# Reshaping a minibinder against a PspA family protein

## The target and its site

The target is a phage shock protein A (PspA) family protein from *Deinococcus*, possibly shown here as a single domain. PspA proteins are best known for helping bacteria cope with stress at the cell membrane.

Target sequence: MATTERMTVTKALSELKLLDKRITKLVDDTTFVTHAIGSDPPREARSLAEFGARSKANYQGARDLMRRRAAIKAAVVQSNAGTTLEVAGRTYVVAEAIERKASVAYENRLITRLRTDLARARQEVERENERAKSRLDSQAQALLGKENARGAEYEALYKSFMDRNAPKLVDPLDAQQEVETLERDVDDFLAEVDQALSVSNALTQIDVQY

The binder is a 73-residue helical minibinder.

Starting binder sequence: SKFAEFFDFITDVFKELLENPKGRQFYKENPDEFKENFLEIFDMYADEYFDEDDEEELEEFAEDLIESFLAEL

Modelled complex:
């Protein structure tokens, strides 16, 4: 019958962090193989027998800690794949919420690109409107004379010209609205996700089998 | 400040744990384990805001916060 240990995800995560430190320290601080002359003690121990016993014990201890770590990690991963939580009014699997913390970088990249495209396109529309007006003013003076460039004939020419030549924004997505929606969604998620994960981890029990 | 952000975060987590029926049941059944879980959350986030000189003050803060919220149950 397998040995089962029950703990919260919070305790499991803390134990994983502790195990990382303990494994590293045990491996780094143990001399597992040394040399000696005849039956004289090695530098690391008071006898060959003492060195041998400590080397074997520490090796087995390190392997035991590694097996414990692997079992806890596997149980956490399995729990994260099945446990759900609410973040900013939406339901996530824990693994999905954790993944979104990283993938918001892509959402922010899209937001930035939408913003810069919209700003540049608006600027070009304004620049082209100014160019069109300048060209029209020059053409109106050449065709209508200076006095007529402000009258009813100018307004008719202006309307006809702009009906065929006005620059326009091509914005099939309504980018300003999309940016505002995306930013709010990302901001709301990031504001709550760490709190929501912390609460879920503290209330979620897992069974770790050795 | 970062201290104020930490305080707000930890306070919100503790309140939500005790407002959740599962959290209340956990406290009733295993109050020492509940407190230990909260202190683990506390420790996981405290490293970003405090240094070694603050450790005793940090523990007193955590204990005071727990007692304050338990008094409202």
């Amino acid at each position: 019958m397998a040995t089962t240990e029950r703990m919260t995800v919070t305790k499991a995560l803390s134990e994983l962090k502790l195990l990382d430190k303990r494994i590293t320290k045990l491996v780094d601080d143990t001399t597992f193989v040394t040399h000696a002359i005849g039956s004289d003690p090695p530098r690391e121990a008071r006898s060959l027998a003492e060195f041998g016993a400590r080397s074997k014990a520490n090796y087995q201890g390190a392997r035991d800690l590694m097996r414990r770590r692997a079992a806890i990690k596997a149980a956490v991963v399995q729990s994260n794949a099945g446990t759900t939580l609410e973040v900013a009014g939406r339901t996530y699997v824990v693994a999905e919420a954790i993944e979104r913390k990283a993938s918001v970088a892509y959402e922010n990249r899209l937001i930035t690109r939408l913003r810069t495209d919209l700003a540049r396109a608006r600027q070009e529309v304004e620049r082209e409107n100014e160019r069109a007006k300048s060209r029209l003013d020059s053409q109106a003076q050449a065709l209508l004379g200076k006095e007529n460039a402000r009258g009813a004939e100018y307004e008719a020419l202006y309307k006809s010209f702009m009906d065929r030549n006005a620059p326009k924004l091509v914005d099939p997505l309504d980018a300003q609205q999309e940016v505002e929606t995306l930013e709010r969604d990302v901001d709301d998620f990031l504001a709550e996700v760490d709190q929501a994960l912390s609460v879920s981890n503290a209330l979620t029990q897992i069974d770790v089998q050795y | 400040s970062k201290f104020a952000e930490f305080f707000d975060f930890i306070t919100d987590v503790f309140k939500e744990l005790l407002e959740n029926p599962k959290g209340r049941q956990f406290y009733k059944e295993n109050p020492d384990e509940f407190k230990e879980n909260f202190l683990e959350i506390f420790d996981m986030y405290a490293d970003e805001y405090f240094d070694e000189d603050d450790e005793e003050e940090l523990e007193e803060f955590a204990e005071d916060l727990i007692e304050s919220f338990l008094a409202e149950l």

The site is made mostly of two helical stretches of the target. One runs from Thr10 to Lys17 and offers hydroxyls and two lysines; the other runs from Asp194 to Leu203 and is polar at its start and greasier towards its end. Thr8 and Gln205, both in strands, lie at the edge.

In the starting model, the binder's helix 1 lies along the second stretch: Phe9 contacts Asp194 and Gln195, Val13 contacts Gln195 and Ser198, Glu16 hydrogen-bonds to Gln195, and Leu17 covers Val199, Ala202 and Leu203. Helix 3 faces the first stretch, where Glu36 and Asp47 form salt bridges with Lys11 and Lys17. Nothing here has been tested at the bench: the structures and the outcomes alike are a model's predictions. Each mutant is compared with the incumbent, the best design so far.

## The edges of the site: Leu203, Lys11 and Asp194

The first mutant combines Gly23→Glu, in helix 2, with Glu33→Gln, in helix 3. It is expected to be a weaker binder, so the starting design remains the incumbent. Gly23 only grazes the target's Leu203, and Glu33 makes similarly slight contact with Gln205. With both mutations, the model no longer places the interface confidently. Glu23 may be a poor neighbor for greasy Leu203 because it brings charge and bulk, but the two mutations are not separated.

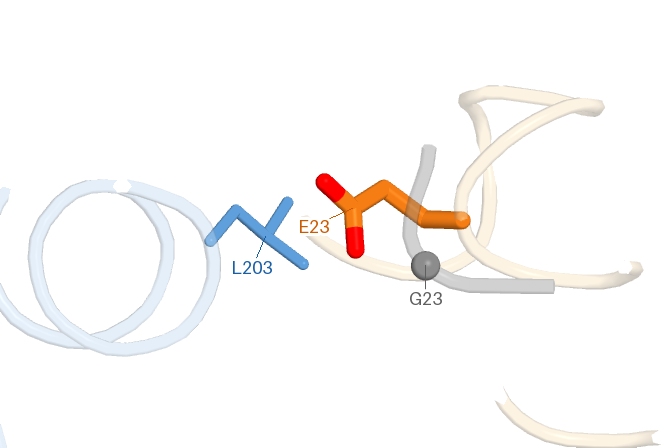
Gly23→Glu near the target's Leu203, with the old side chain in gray, the new one in orange and target residues in blue; the mutant is laid onto the earlier design's pose. Here and below, any dashes link polar atoms that lie close in one sampled model; only those that persist from model to model count as bonds in the text.

The next mutant carries Phe9→Leu in helix 1 and Glu36→Lys in helix 3. Predicted affinity is lower, and neither change is kept. In the incumbent, Phe9 lies against Asp194 and Gln195, while Glu36 forms a salt bridge with Lys11. Neither contact can be read reliably in the mutant. The likelier problem is charge, since Lys36 would set a positive group near the target's own Lys11.

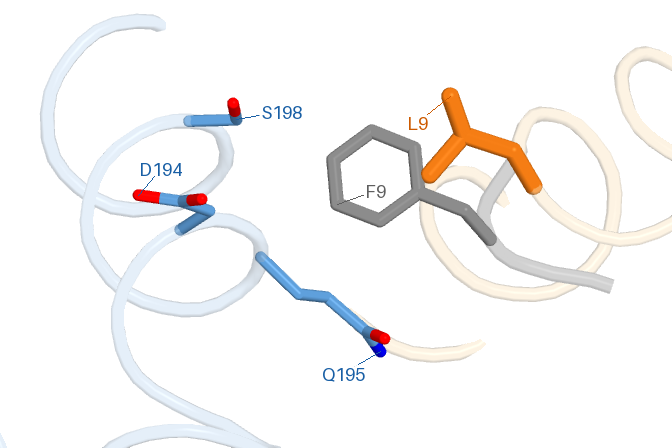
Phe9→Leu beside the target's Asp194, Gln195 and Ser198.

Another mutant pairs Asp12→Gly in helix 1 with Phe26→Met in helix 2. It is predicted to bind more tightly, and both mutations carry forward. Asp12 scarcely meets Gln195, whereas Gly12 hydrogen-bonds to it through its own backbone. Phe26 sits on Thr8; Met26 instead lies against Leu203, a pairing of two greasy side chains that plausibly helps. Lys22, unchanged, also gains a hydrogen bond to the backbone of Leu203. The contacts do not show which mutation matters more.

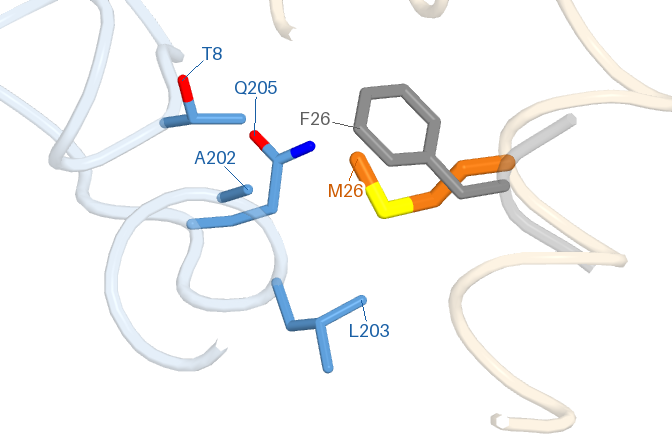
Phe26→Met, with the target's Thr8, Ala202, Leu203 and Gln205.

## The helix 1 face along Gln195 to Leu203

Four mutations come together next: Glu16→Asp and Leu17→Tyr in helix 1, and Asn37→Asp and Glu40→Tyr in helix 3. The predicted effect is strongly negative, and the incumbent stands. There, Glu16 hydrogen-bonds to Gln195 and touches Val199, Leu17 covers Val199, Ala202 and Leu203, Asn37 hydrogen-bonds to Thr8 and to the backbone of Ala202, and Glu40 rests on Ser14. None of this survives as a trustworthy pose. Asp16 is shorter than Glu and may reach Gln195 less well, though any of the four could be responsible.

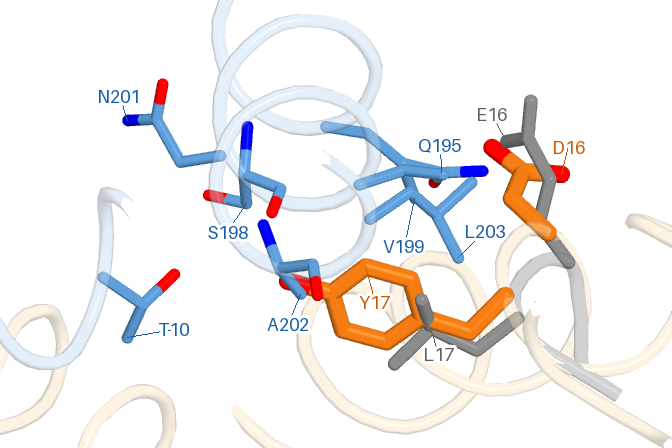
Glu16→Asp and Leu17→Tyr laid onto the earlier design's pose, with target residues including Gln195, Val199, Ala202 and Leu203.

Helix 1 changes at two places in the following mutant, Phe9→His and Glu16→Asn. It is predicted to bind more weakly, and the incumbent is unchanged. Phe9 had contacted Asp194 and Gln195, and Glu16 had held Gln195 by a hydrogen bond while touching Val199; the model supports neither arrangement after the change. Asn16, like Asp, is shorter than Glu, which may cost it that reach. The part played by His9 cannot be isolated.

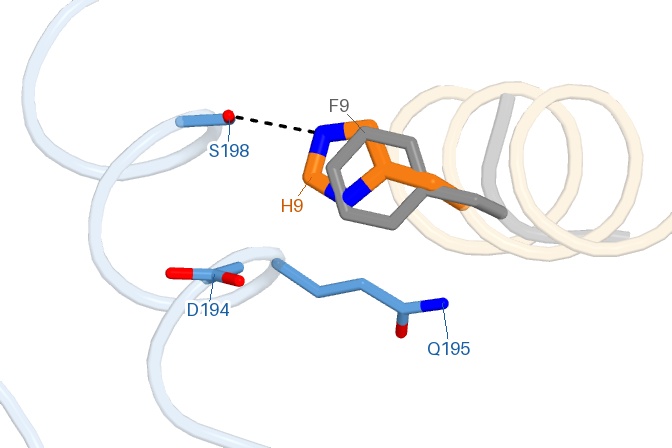
Phe9→His beside the target's Asp194, Gln195 and Ser198.

A mutant with Glu16→Phe, Leu17→Tyr and Lys22→Tyr puts three aromatic residues along this face. Predicted affinity is much lower, so none is adopted. The incumbent's Glu16 hydrogen bond to Gln195, Leu17 contacts with Val199, Ala202 and Leu203, and Lys22 hydrogen bond to the backbone of Leu203 all lose a confident model. Phe16 has no polar side-chain group with which to replace the bond to Gln195, a probable part of the loss.

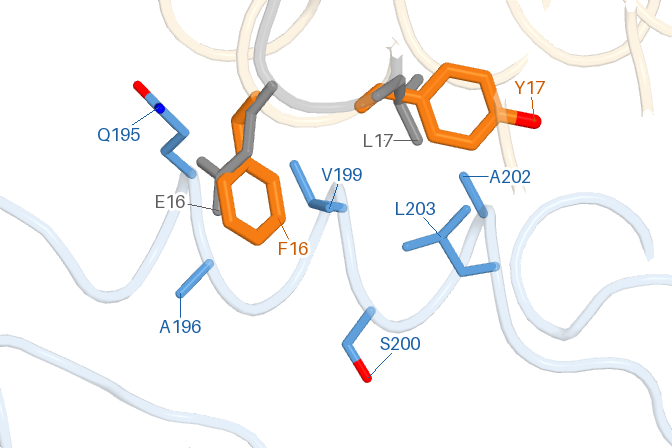
Glu16→Phe and Leu17→Tyr laid onto the earlier design's pose, with target residues including Gln195, Val199, Ala202 and Leu203.

## Residues 9, 13, 37 and 40 across both target helices

The next mutant brings Phe9→Leu back, now with Glu40→Leu in helix 3 and Glu59→Asn in helix 4. It is expected to be a stronger binder and becomes the incumbent with all three mutations. Leu9 keeps the contacts with Asp194 and Gln195. Glu40 had rested only on Ser14, while Leu40 also reaches Thr10 and Lys11; its greasy side chain probably gains from that wider contact. Asn37 loses its touch on Ala202, and residue 59 has no steady contact with the target before or after.

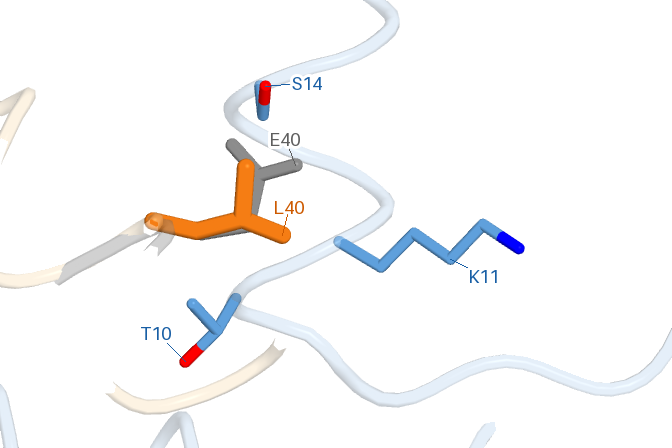
Glu40→Leu, with the target's Thr10, Lys11 and Ser14.

Two acids enter helix 1 in the mutant with Leu9→Glu and Val13→Glu. The pair is predicted to be severely damaging, and neither is retained. Leu9 sits on Asp194 and Gln195, and Val13 on Gln195, Ser198 and Val199, but the mutant has no dependable placement. Glu9 would bring a negative charge towards the target's Asp194, so repulsion is a reasonable suspect, with Glu13 possibly adding to the harm.

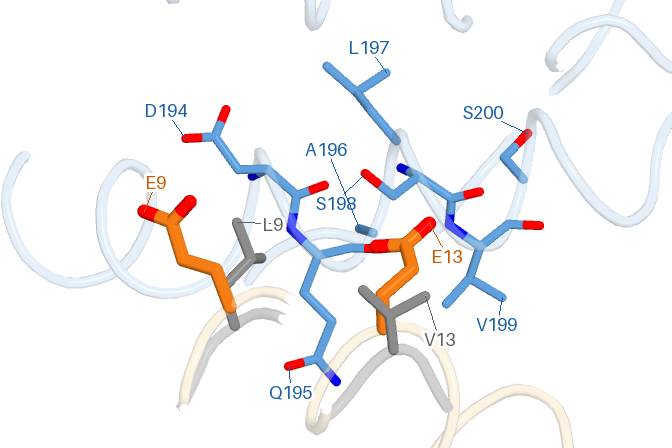
Leu9→Glu and Val13→Glu laid onto the earlier design's pose, with target residues including Asp194, Gln195, Ser198 and Val199.

Val13→Gly, Glu16→Ser, Met26→Asn and Asn37→Val are combined next. This mutant is expected to be a far weaker binder, leaving the incumbent in place. The contacts at stake are Val13 on Gln195, Ser198 and Val199, Glu16 with Gln195 and Val199, Met26 on Leu203, and Asn37 hydrogen-bonded to Thr8. The model can no longer settle any of them. Val37 cannot make a side-chain hydrogen bond to Thr8, one likely loss among several.

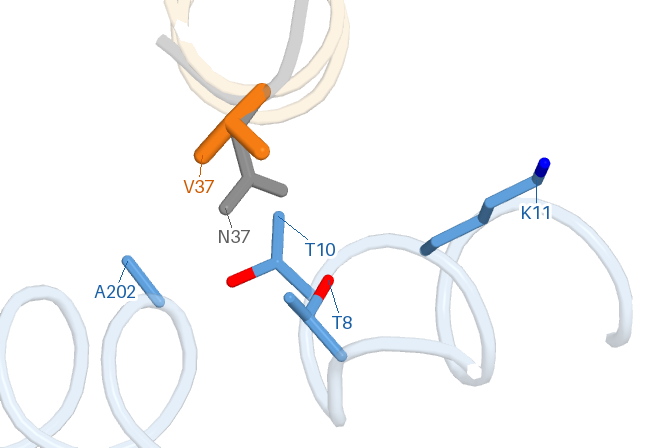
Asn37→Val laid onto the earlier design's pose, with the target's Thr8, Thr10, Lys11 and Ala202.

## Helix 1 from Asp194 to Leu203

The mutant with Leu9→Tyr and Glu16→Gln is predicted to be tolerated, with affinity about level, and the incumbent is kept. Tyr9 stays against Asp194 and Gln195 and adds hydrogen bonds to the backbone of Asp194 and to Ser198. Gln16, as long as Glu but uncharged, preserves both the hydrogen bond to Gln195 and the contact with Val199. Elsewhere, Gly12 and Tyr45 each lose a hydrogen bond, and Leu17 loses Ala202. Gains and losses may roughly cancel.

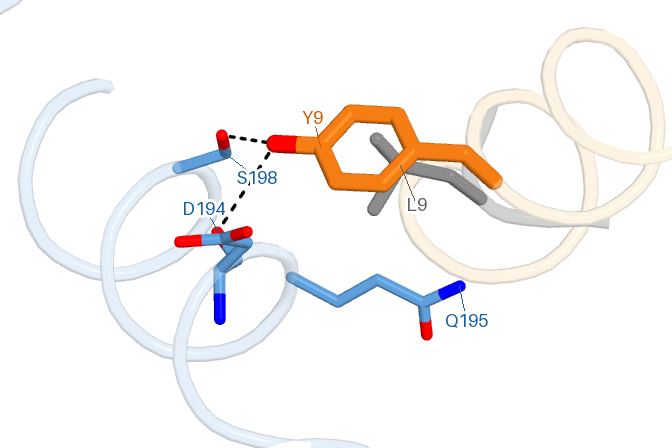
Leu9→Tyr beside the target's Asp194, Gln195 and Ser198.

Next come Val13→Ala, Glu16→Asp, Asn20→Phe and Tyr45→Thr. Predicted affinity falls sharply, and no mutation is taken up. The incumbent has Val13 against Gln195, Ser198 and Val199, Glu16 bonded to Gln195, Asn20 on Leu203, and Tyr45 bonded to Ser198; all lose reliable positions. Ala13 is smaller than Val and so probably covers less of the target, but four simultaneous changes hide the individual effects.

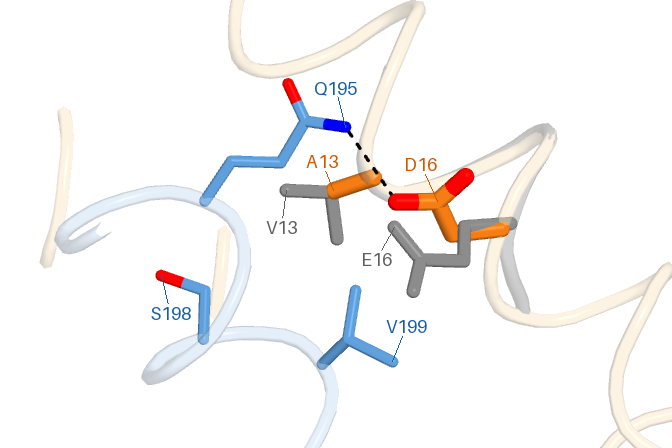
Val13→Ala and Glu16→Asp, with the target's Gln195, Ser198 and Val199.

A related mutant has Val13→Ala, Leu17→Asp and Gly23→Ala. The predicted effect is again strongly negative, and the incumbent holds. Its Val13 and Leu17 together cover Gln195, Ser198, Val199, Ala202 and Leu203, with Gly23 just meeting Leu203. The mutant's interface is not confidently modelled. Asp17 would place a charge against the greasy Val199, Ala202 and Leu203, which probably contributes.

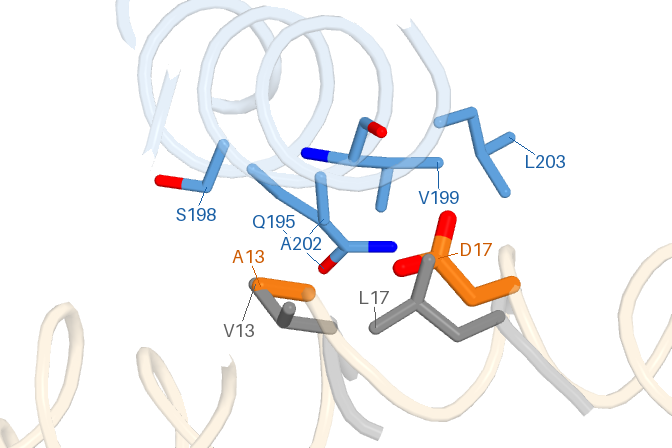
Val13→Ala and Leu17→Asp laid onto the earlier design's pose, with the target's Gln195, Ser198, Val199, Ala202 and Leu203.

## Helix 3 beside Lys11, Ser14 and Lys17

The mutant with Glu33→Asp in helix 3 and Glu55→Ala in helix 4 is predicted to be advantageous, and both mutations join the incumbent. Glu33 has no steady target contact, but Asp33 forms a salt bridge with Lys11, a sensible match of opposite charges. Asn37 also comes to rest on Lys11, and Ile41 on Thr10. Residue 55 has no steady target contact in either form, so the contacts say nothing about its share.

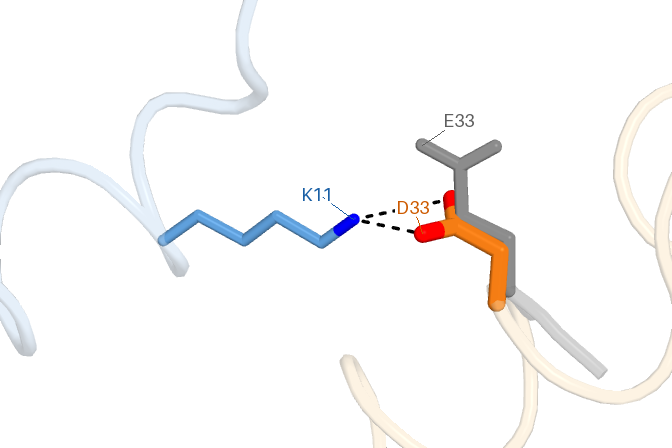
Glu33→Asp beside the target's Lys11.

Leu9→Phe, Glu16→Gln, Leu17→Ile and Tyr45→Glu make up the following mutant. It is predicted to bind more tightly, and all four carry forward. Phe9 keeps Asp194 and Gln195 and adds a hydrogen bond from its own backbone to Gln195, while Gly12 loses its equivalent. Gln16 holds its old contacts, Ile17 keeps Val199 and Ala202 but gives up Leu203, and Glu45 barely meets Ser198 where Tyr45 had bonded to it and to the backbone of Asp194. The gain may owe something to helix 1 staying greasy where it meets greasy residues, but the mixed contacts do not settle it.

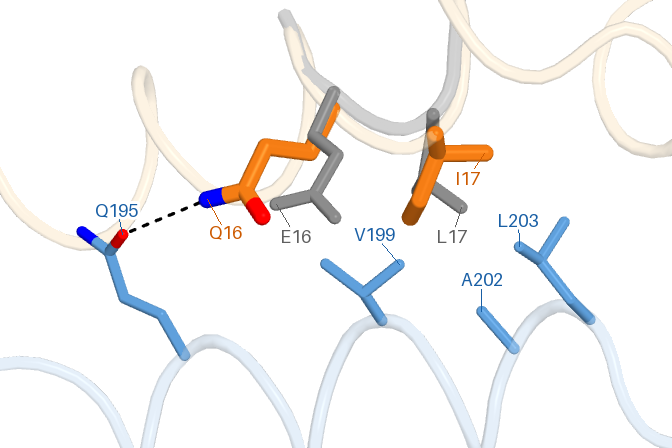
Glu16→Gln and Leu17→Ile, with the target's Gln195, Val199, Ala202 and Leu203.

Another mutant contains Ile10→Met, Asn20→Thr and Met44→Asn. It is predicted to bind much more weakly, and the incumbent survives. Residue 10 has no steady target contact either way, and Thr20 stays on Leu203 as Asn20 did. Asn44 trades Met44's contact with Ser14 for a hydrogen bond to Lys17, while Ile41 and Glu45 gain contacts. These changes do not explain so large a drop.

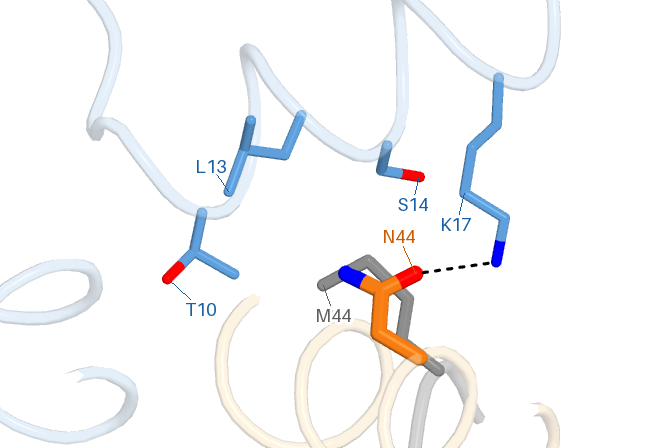
Met44→Asn, with the target's Thr10, Leu13, Ser14 and Lys17.

The overall best is therefore the design that took in Phe9, Gln16, Ile17 and Glu45 together. It is predicted to bind far more tightly than the starting design, and its interface is confidently modelled.

Final binder sequence: SKFAEFFDFITGVFKQILENPKGRQMYKENPDDFKENFLLIFDMEADEYFDEDDAEELNEFAEDLIESFLAEL

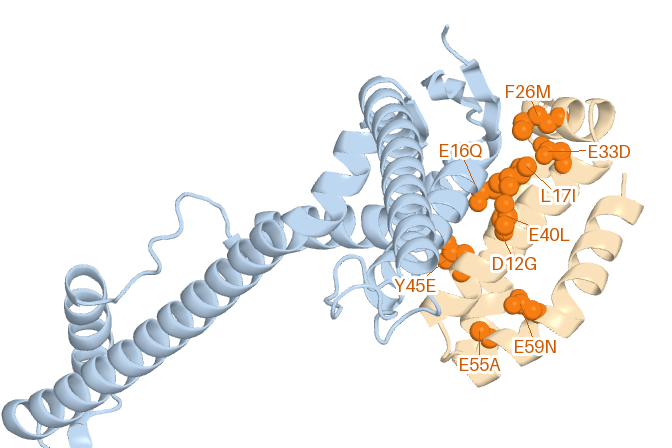
The whole final complex, with the target in pale blue, the binder in pale orange and the side chains that differ from the start as orange spheres.

## What this site wants from a binder

The predictions favor a greasy helix 1 face with one well-placed polar residue. Position 9 suits Phe or Leu, and Tyr looks tolerable; His and Glu appear only in weaker mutants. Val13 is best left alone, since Ala, Gly and Glu all accompany large losses. Position 16 wants the length and hydrogen-bonding ability of Glu or Gln, as Asp, Asn, Ser and Phe all fare badly. Position 17 favors Leu or Ile over Tyr or Asp.

Near Leu203, Met26, Lys22 and an unmodified Gly23 are the safer choices. On helix 3, the predictions favor Asn37 for Thr8, Leu40 across Lys11 and Ser14, and acids facing the lysines: Asp47 pairs with Lys17 in the final model. Asp33 arrived with a gain, although its salt bridge to Lys11 is not among the final model's firm contacts. Met44 is worth keeping, if only as a precaution.

What to avoid is charge against the greasy end of the second target helix, an acid near Asp194, a lysine near Lys11, and shortened side chains at positions 13 and 16. Nearly all of these mutations were tried in company, so each lesson is a leaning, not a proof.